A lysine sits at the center of this site on a BolA-like protein from Stramenopiles, touched by both the heavy chain (HC) and the light chain (LC) of an antibody Fv.

Target: MNKLLSDALEADYVMVRDVSGGCGSMYQVLVVSSKFQGVPLVKQHRMVKDALKAEIADMHGLTVRTMTPEKFEAAKAAQGGQ

Starting antibody: VH: EVQLQQSGAELVRPGALVKLSCKASGFTFTDYTTHWVKQRPEQGLELIGWISLFRGKIIYDPKFQDKASITADTSSNTAYLQLSSLTSEDTAVYYCARGKSDDKLYWGQGTTLTVSS VL: DIKMTQSPSSMSASLGESVTITCKASRDIFKFLSWYQQKPWKSPKTLIYYADDLMDGVPSRFSGSGSGQDYSLTISSLESDDTATYYCLQNNKSPHTFGSGTKLELK

This is the structural model for those sequences.
């Protein structure tokens, strides 16, 4: 999943988290990419889901978050440089 | 309204250097990439390269790496294409185009460059 | 670099017919493909972006489709105004690359 998203979106950062207790049926995904610059949020999420089309066919839940690299760096700084 | 206003036609001699301009208006220039595209009838459209002010990055097609220099001036919202050591192969129409990660290109009107002895 | 193979290089068709132009990428481009129309002495015009999203003001008889490596532009109910050269462009990965073009002529 991480490699596919990185290849599809030239992502600077990808986080994939199984939130179904290891069953592989529910995921949270964060994708950071410059391809999201100036793109409406709904379309950003569509780009992620399009890239994952084969992988999500058997999932029960998928939460997608998307950021530009600039927004991601600002969010990291706001968390206090830990 | 998105506009890319390109500089006027150029007639130059072989071996000279020329600098073409592309002035942006109607959008935040620093949030987009500016592409430069060469068109000769036999060759179709060829990407020369692009500049991303958002990422501070300039990318050239390897074919043009020793021919072209892409710069921009954020104070005037103007992108530039400089072509060196001109030959008859450089005779073409040159377009600038604004792009982003969603592959929508907005094109300037083109600048005709003629290299003639 | 990602190579784009566009076909056919030229074609003729009659008014009212449906035509299809194809572009094949040398690798998956994840729907990062756009279609352009260029008439003689004019700059290119965007028709389709993100493989199948129609640009505002473009007639609905133009449609795009595809995924992975294989993409197509379909013009249904061909009109005389559709005489032009058509190009695809991939912008999945730099350097962005054009197809070689398809010249469409009316019979």
């Amino acid at each position: 999943m991480n490699k596919l998203l990185s290849d599809a979106l030239e992502a600077d950062y990808v986080m994939v988290r199984d939130v179904s207790g290891g069953c592989g049926s529910m995921y949270q995904v964060l994708v950071v990419s410059s391809k999201f610059q100036g793109v409406p949020l709904v379309k950003q999420h569509r780009m992620v889901k399009d890239a994952l089309k084969a992988e999500i066919a058997d999932m029960h839940g998928l939460t997608v978050r998307t950021m530009t690299p600039e927004k991601f760096e600002a969010a990291k700084a706001a968390q206090g440089g830990q | 309204e998105v506009q890319l206003q390109q500089s006027g036609a150029e007639l130059v001699r072989p071996g000279a250097l020329v600098k073409l301009s592309c002035k942006a208006s109607g959008f935040t220039f620093t949030d987009y990439t500016t592409h430069w595209v060469k068109q000769r009838p036999e060759q179709g459209l060829e990407l020369i390269g692009w500049i991303s002010l958002f990422r501070g990055k300039i990318i050239y097609d390897p074919k043009f790496q020793d021919k072209a220099s892409i710069t921009a001036d954020t104070s005037s919202n103007t992108a530039y294409l400089q072509l060196s050591s001109l030959t008859s192969e450089d005779t073409a129409v040159y377009y600038c185009a604004r792009g982003k990660s969603d592959d929508k290109l907005y094109w300037g009107q083109g600048t005709t460059l003629t290299v003639s002895s | 670099d990602i190579k784009m193979t566009q076909s056919p290089s030229s074609m003729s068709a009659s008014l009212g017919e449906s035509v299809t132009i194809t572009c094949k990428a040398s690798r998956d481009i994840f729907k990062f493909l756009s279609w352009y129309q260029q008439k003689p002495w004019k700059s290119p015009k965007t028709l389709i972006y993100y493989a199948d999203d129609l640009m505002d003001g473009v007639p609905s008889r133009f449609s795009g489709s595809g995924s992975g490596q294989d993409y197509s532009l379909t013009i249904s109910s061909l009109e005389s105004d559709d005489t032009a050269t058509y190009y695809c462009l991939q912008n999945n990965k730099s350097p962005h690359t054009f197809g070689s073009g398809t010249k469409l002529e009316l019979k």

That lysine is K35. Antibody residues always carry HC or LC, and untagged residues belong to the target. Numbering runs sequentially along each chain. Every structure and binding outcome here is computed, and nothing has been measured.

## Design 1: LC N92->Q

LC N92 hydrogen-bonds to the backbone of A8 and, through its own backbone, to K35. In predicted binding, glutamine makes the antibody superior to the start, so this becomes the current lead.

LC Q92 keeps both bonds and adds one to the D7 backbone, probably thanks to its extra reach. LC R27 also gains a salt bridge with D7.

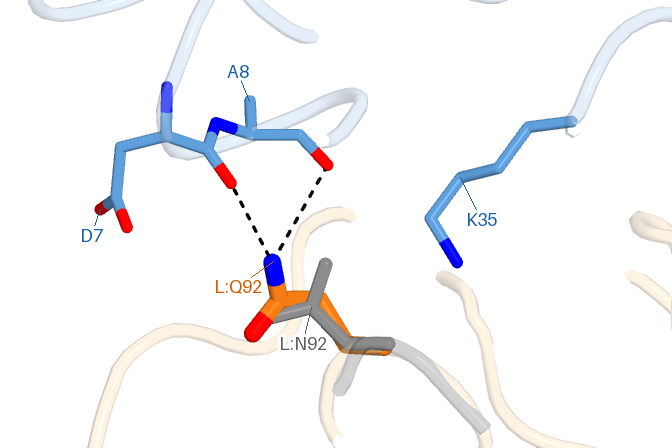
LC N92->Q, with the old side chain gray, the new one orange, and target residues D7, A8 and K35 blue. Here and below, any dashes link polar atoms that lie close in one sampled model; the text goes by what most predictions agree on, which may be fewer bonds.

## Design 2: LC Y50->Q

LC Y50 lies against K43, R46 and M47 and hydrogen-bonds to D50. Modelled with the target, the glutamine variant seems a far weaker binder than the current lead.

No reliable bound structure emerges. Glutamine can hydrogen-bond, but presumably cannot cover this helix as a broad ring does.

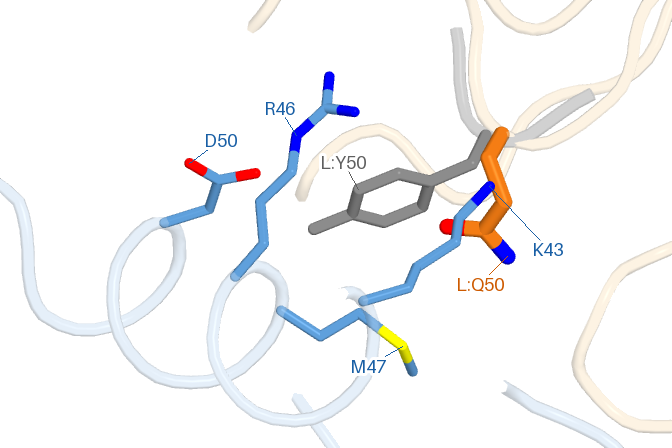
LC Y50->Q beside K43, R46, M47 and D50.

## Design 3: HC S101->Q and LC F30->L

HC S101 touches K35 and hydrogen-bonds to the backbone of S34, K35 and F36. LC F30 rests on L4, A8 and A51. These replacements greatly loosen the predicted grip.

The antibody's placement becomes uncertain. Glutamine may crowd the backbone, or leucine may underfill the nonpolar patch.

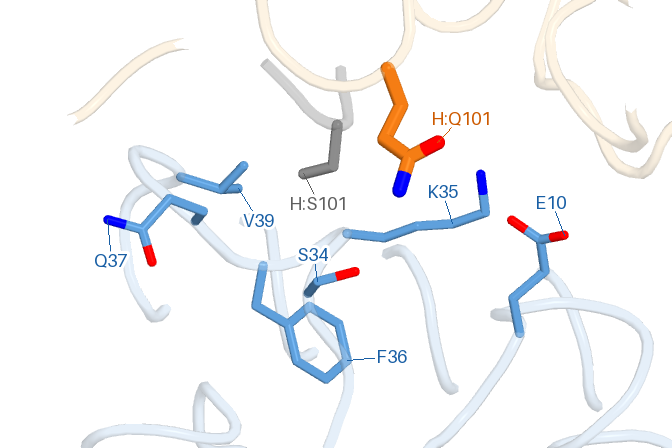
HC S101->Q, overlaid on the earlier pose, near S34, K35, F36 and Q37.

## Design 4: LC Y50->W

Tryptophan replaces the tyrosine spanning K43, R46, M47 and D50. For binding, this is expected to leave the antibody far inferior to the current lead.

There is no dependable complex to inspect. Aromatic character alone seems insufficient, perhaps because tryptophan is bulkier and lacks the hydroxyl.

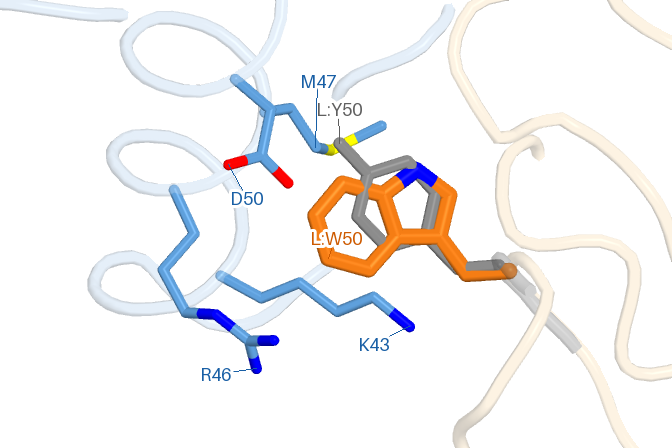
LC Y50->W with K43, R46, M47 and D50.

## Design 5: LC Y50->F and LC D53->P

LC Y50 hydrogen-bonds to D50, while LC D53 forms salt bridges with K43 and R46. The modelled variant appears to bind much more weakly.

Its position is unresolved. The missing hydroxyl, the lost charge or proline's backbone constraint could each be responsible.

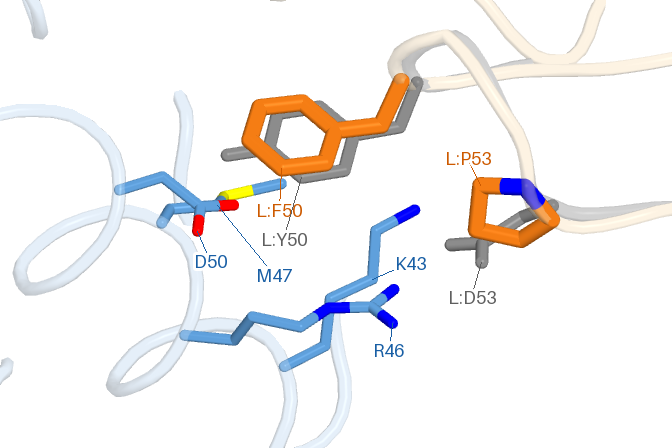
LC Y50->F and LC D53->P, overlaid on the earlier pose, with K43, R46, M47 and D50.

## Design 6: LC N91->M and LC K93->R

LC N91 bonds to K35 through its backbone, and LC K93 forms a salt bridge with D7. Replacing both tightens the predicted grip, and the pair joins the current lead.

LC M91 keeps the backbone bond. LC R93 bridges to both D7 and E10, leans on E10 and hydrogen-bonds to the D7 backbone, while HC S101 loses its bond to S34. Arginine's broad charged tip plausibly suits two neighboring acids, though methionine may contribute too.

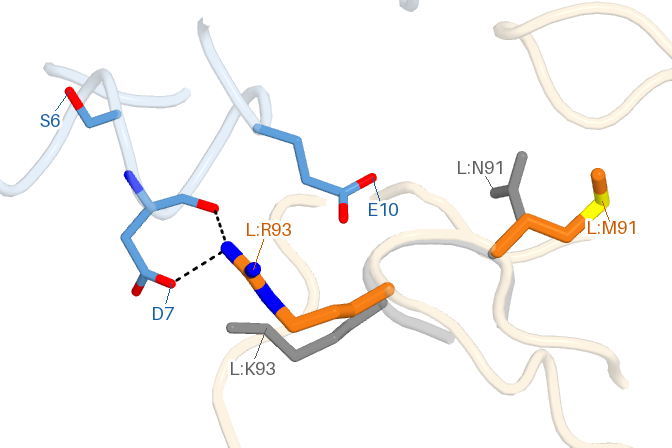
LC N91->M and LC K93->R with S6, D7 and E10.

## Design 7: HC F54->T and LC D53->Y

HC F54 rests on Q37, and LC D53 pairs with K43 and R46. In computed binding, this design falls far below the current lead.

HC T54 only grazes Q37 and E70. LC Y53 touches both basic residues and hydrogen-bonds to R46, but has no charge. LC Y50 loses R46, and HC D102 picks up V39. The new contacts apparently cannot repay the lost packing and salt bridges.

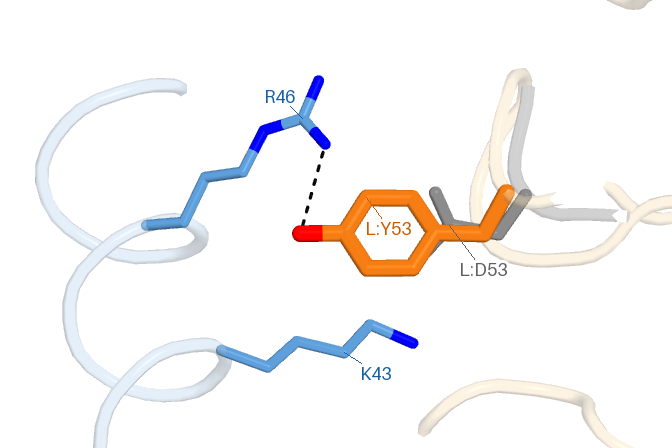
LC D53->Y beside K43 and R46.

## Design 8: HC R55->K and LC R93->N

HC R55 forms a salt bridge with D12 and both touches and hydrogen-bonds to S34. LC R93 engages D7 and E10. Modelled in complex, the variant looks far weaker.

No trustworthy arrangement is found. Asparagine gives up a charge facing two acids, and lysine may miss arginine's bonding geometry.

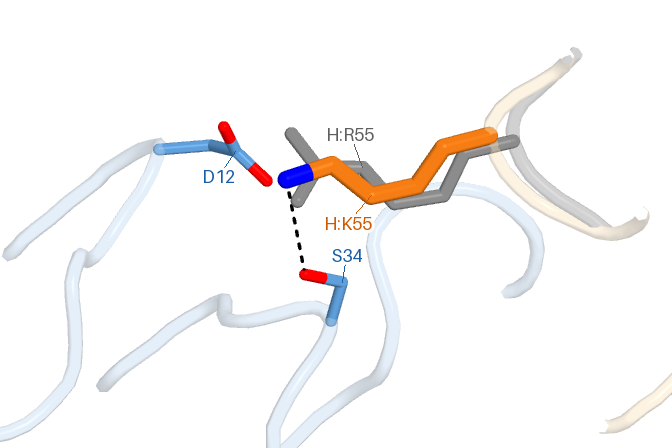
HC R55->K near D12 and S34.

## Design 9: HC F54->H and HC S101->T

HC F54 contacts Q37, while HC S101 touches K35 and bonds to the Q37 backbone. With these replacements, the expected grip loosens.

HC H54 contacts Q37 and E70, and HC T101 stays against K35, shifting its hydrogen bond to that residue's backbone. These contacts do not readily explain the decline.

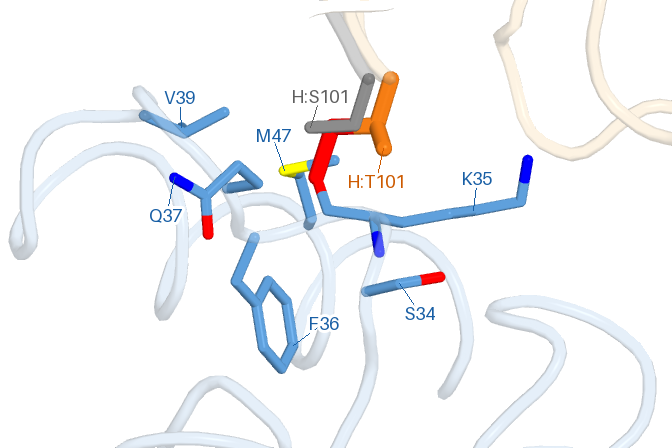
HC S101->T among S34, K35, F36 and Q37.

## Design 10: LC D52->E

LC D52 only brushes R46. Glutamate leaves predicted binding about on par with the current lead, and is not carried forward.

LC E52 makes no lasting target contact, which suggests a peripheral position.

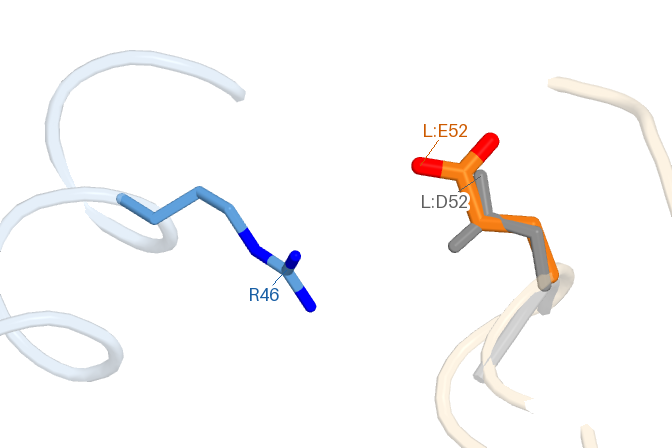
LC D52->E with R46.

## Design 11: HC S101->K and LC Y50->H

HC S101 meets K35 and Q37, and LC Y50 meets K43, R46, M47 and D50. This variant is modelled as a much weaker binder.

It cannot be placed reliably. The new lysine may be repelled by K35, and histidine may be too small to stand in for tyrosine.

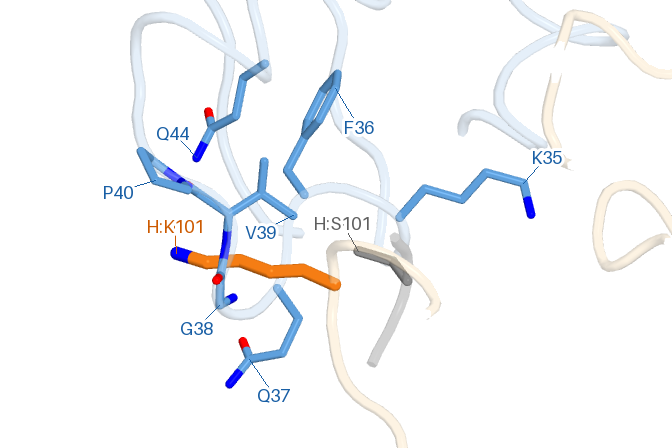
HC S101->K, overlaid on the earlier pose, near K35, Q37, G38 and V39.

## Design 12: HC F54->S and LC Q92->A

HC F54 sits on Q37, and LC Q92 hydrogen-bonds with D7, A8 and K35. Shrinking both sharply loosens the computed grip.

The binding geometry is unclear. Losing either the ring or the side-chain amide could account for it.

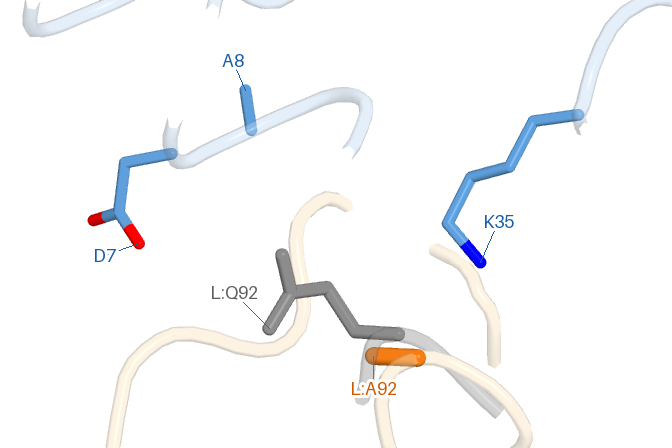
LC Q92->A beside D7, A8 and K35.

## Design 13: HC R55->Y and LC D53->S

HC R55 engages D12 and S34, and LC D53 engages K43 and R46. As a binder, this design is predicted to be far inferior to the current lead.

HC Y55 lies against S34, Q37 and P69, while LC S53 hardly reaches the basic pair. Salt bridges vanish at both positions, the likely cost.

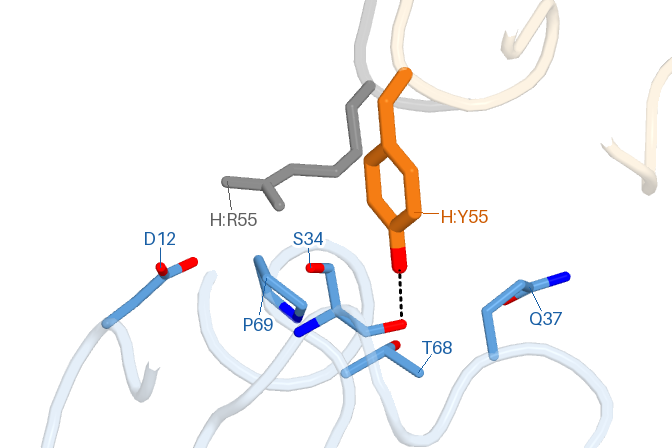
HC R55->Y with D12, S34, Q37 and P69.

## Design 14: HC D31->L and HC Y32->S

HC D31 bonds to Q37 through its backbone, and HC Y32 has no persistent target contact. Modelled with the target, the variant seems a far stronger binder, and it becomes the current lead.

Neither new residue holds the target steadily. HC F54 gains contact with S34, and HC S101 takes over G38 from HC K100. The neighboring loops may settle better, but the contacts do not explain so large a gain.

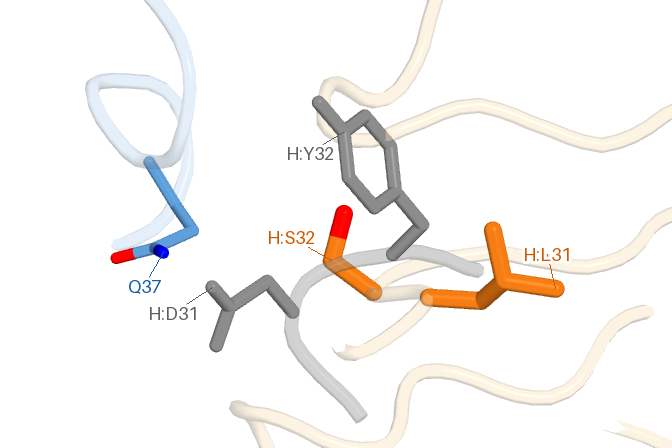
HC D31->L and HC Y32->S near Q37, with the old binder overlaid on the new pose.

## Design 15: LC F32->I

LC F32 nestles against L9, K35 and M47. Isoleucine greatly loosens the predicted grip.

LC I32 keeps only K35, although HC R55 gains a hydrogen bond to S34. The branched side chain is hydrophobic too, but apparently lacks the reach to cover L9 and M47.

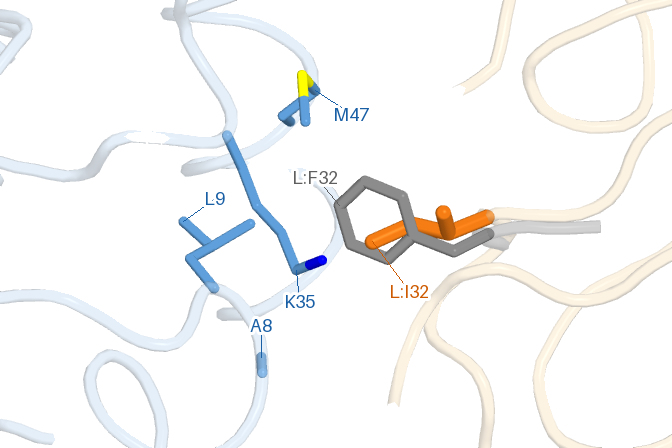
LC F32->I among A8, L9, K35 and M47.

## Design 16: LC F32->V and LC Y50->L

Both rings touch M47, with LC F32 also on L9 and K35, and LC Y50 on K43 and D50. In expected binding, the replacements leave the antibody far behind the current lead.

No convincing complex results. Smaller aliphatic side chains probably leave this shared surface poorly covered.

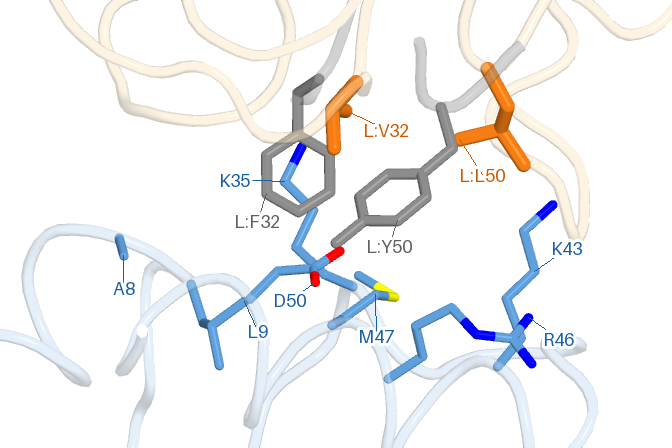
LC F32->V and LC Y50->L with L9, K35, K43, M47 and D50.

## Design 17: LC D53->Q and LC R93->G

LC D53 pairs with K43 and R46, and LC R93 with D7 and E10. The modelled variant appears to be a far weaker binder.

Its placement is uncertain. Each replacement removes a complementary charge, and glycine may also make its loop more flexible.

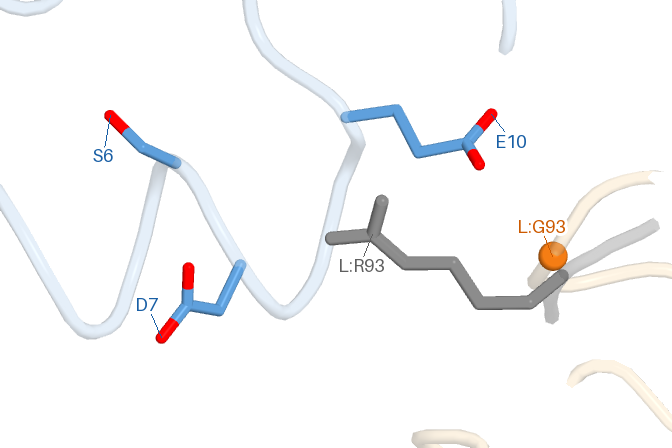
LC R93->G near S6, D7 and E10.

## What this target wants

The best design overall is design 14, predicted to bind far better than the start. It carries HC D31->L, HC Y32->S, LC N91->M, LC N92->Q and LC K93->R.

Final antibody: VH: EVQLQQSGAELVRPGALVKLSCKASGFTFTLSTTHWVKQRPEQGLELIGWISLFRGKIIYDPKFQDKASITADTSSNTAYLQLSSLTSEDTAVYYCARGKSDDKLYWGQGTTLTVSS VL: DIKMTQSPSSMSASLGESVTITCKASRDIFKFLSWYQQKPWKSPKTLIYYADDLMDGVPSRFSGSGSGQDYSLTISSLESDDTATYYCLQMQRSPHTFGSGTKLELK

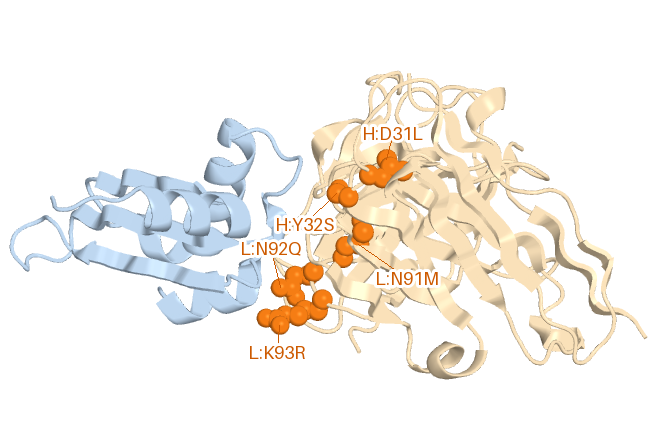
The final complex, with the target pale blue, the binder pale orange, and side chains that differ from the start as orange spheres.

The predictions favor two particular rings around M47: LC F32, which also covers L9 and K35, and LC Y50, which hydrogen-bonds to D50. Single replacements support both, as well as glutamine at LC 92, which reaches the backbone of D7 and A8.

Around this core, they favor complementary charges: an acid at LC 53 facing K43 and R46, and arginine at LC 93 facing D7 and E10. They also favor keeping the rings of LC F30 and HC F54, the arginine at HC 55 and the small HC S101. This evidence comes from paired replacements, so individual roles are less certain. Likewise, HC L31 and HC S32 are favored as a pair, despite lacking steady target contact.

The changes to avoid, according to the predictions, are swapping either core ring, even for another hydrophobic residue, trading salt bridges for neutral contacts, and enlarging the serine beside K35.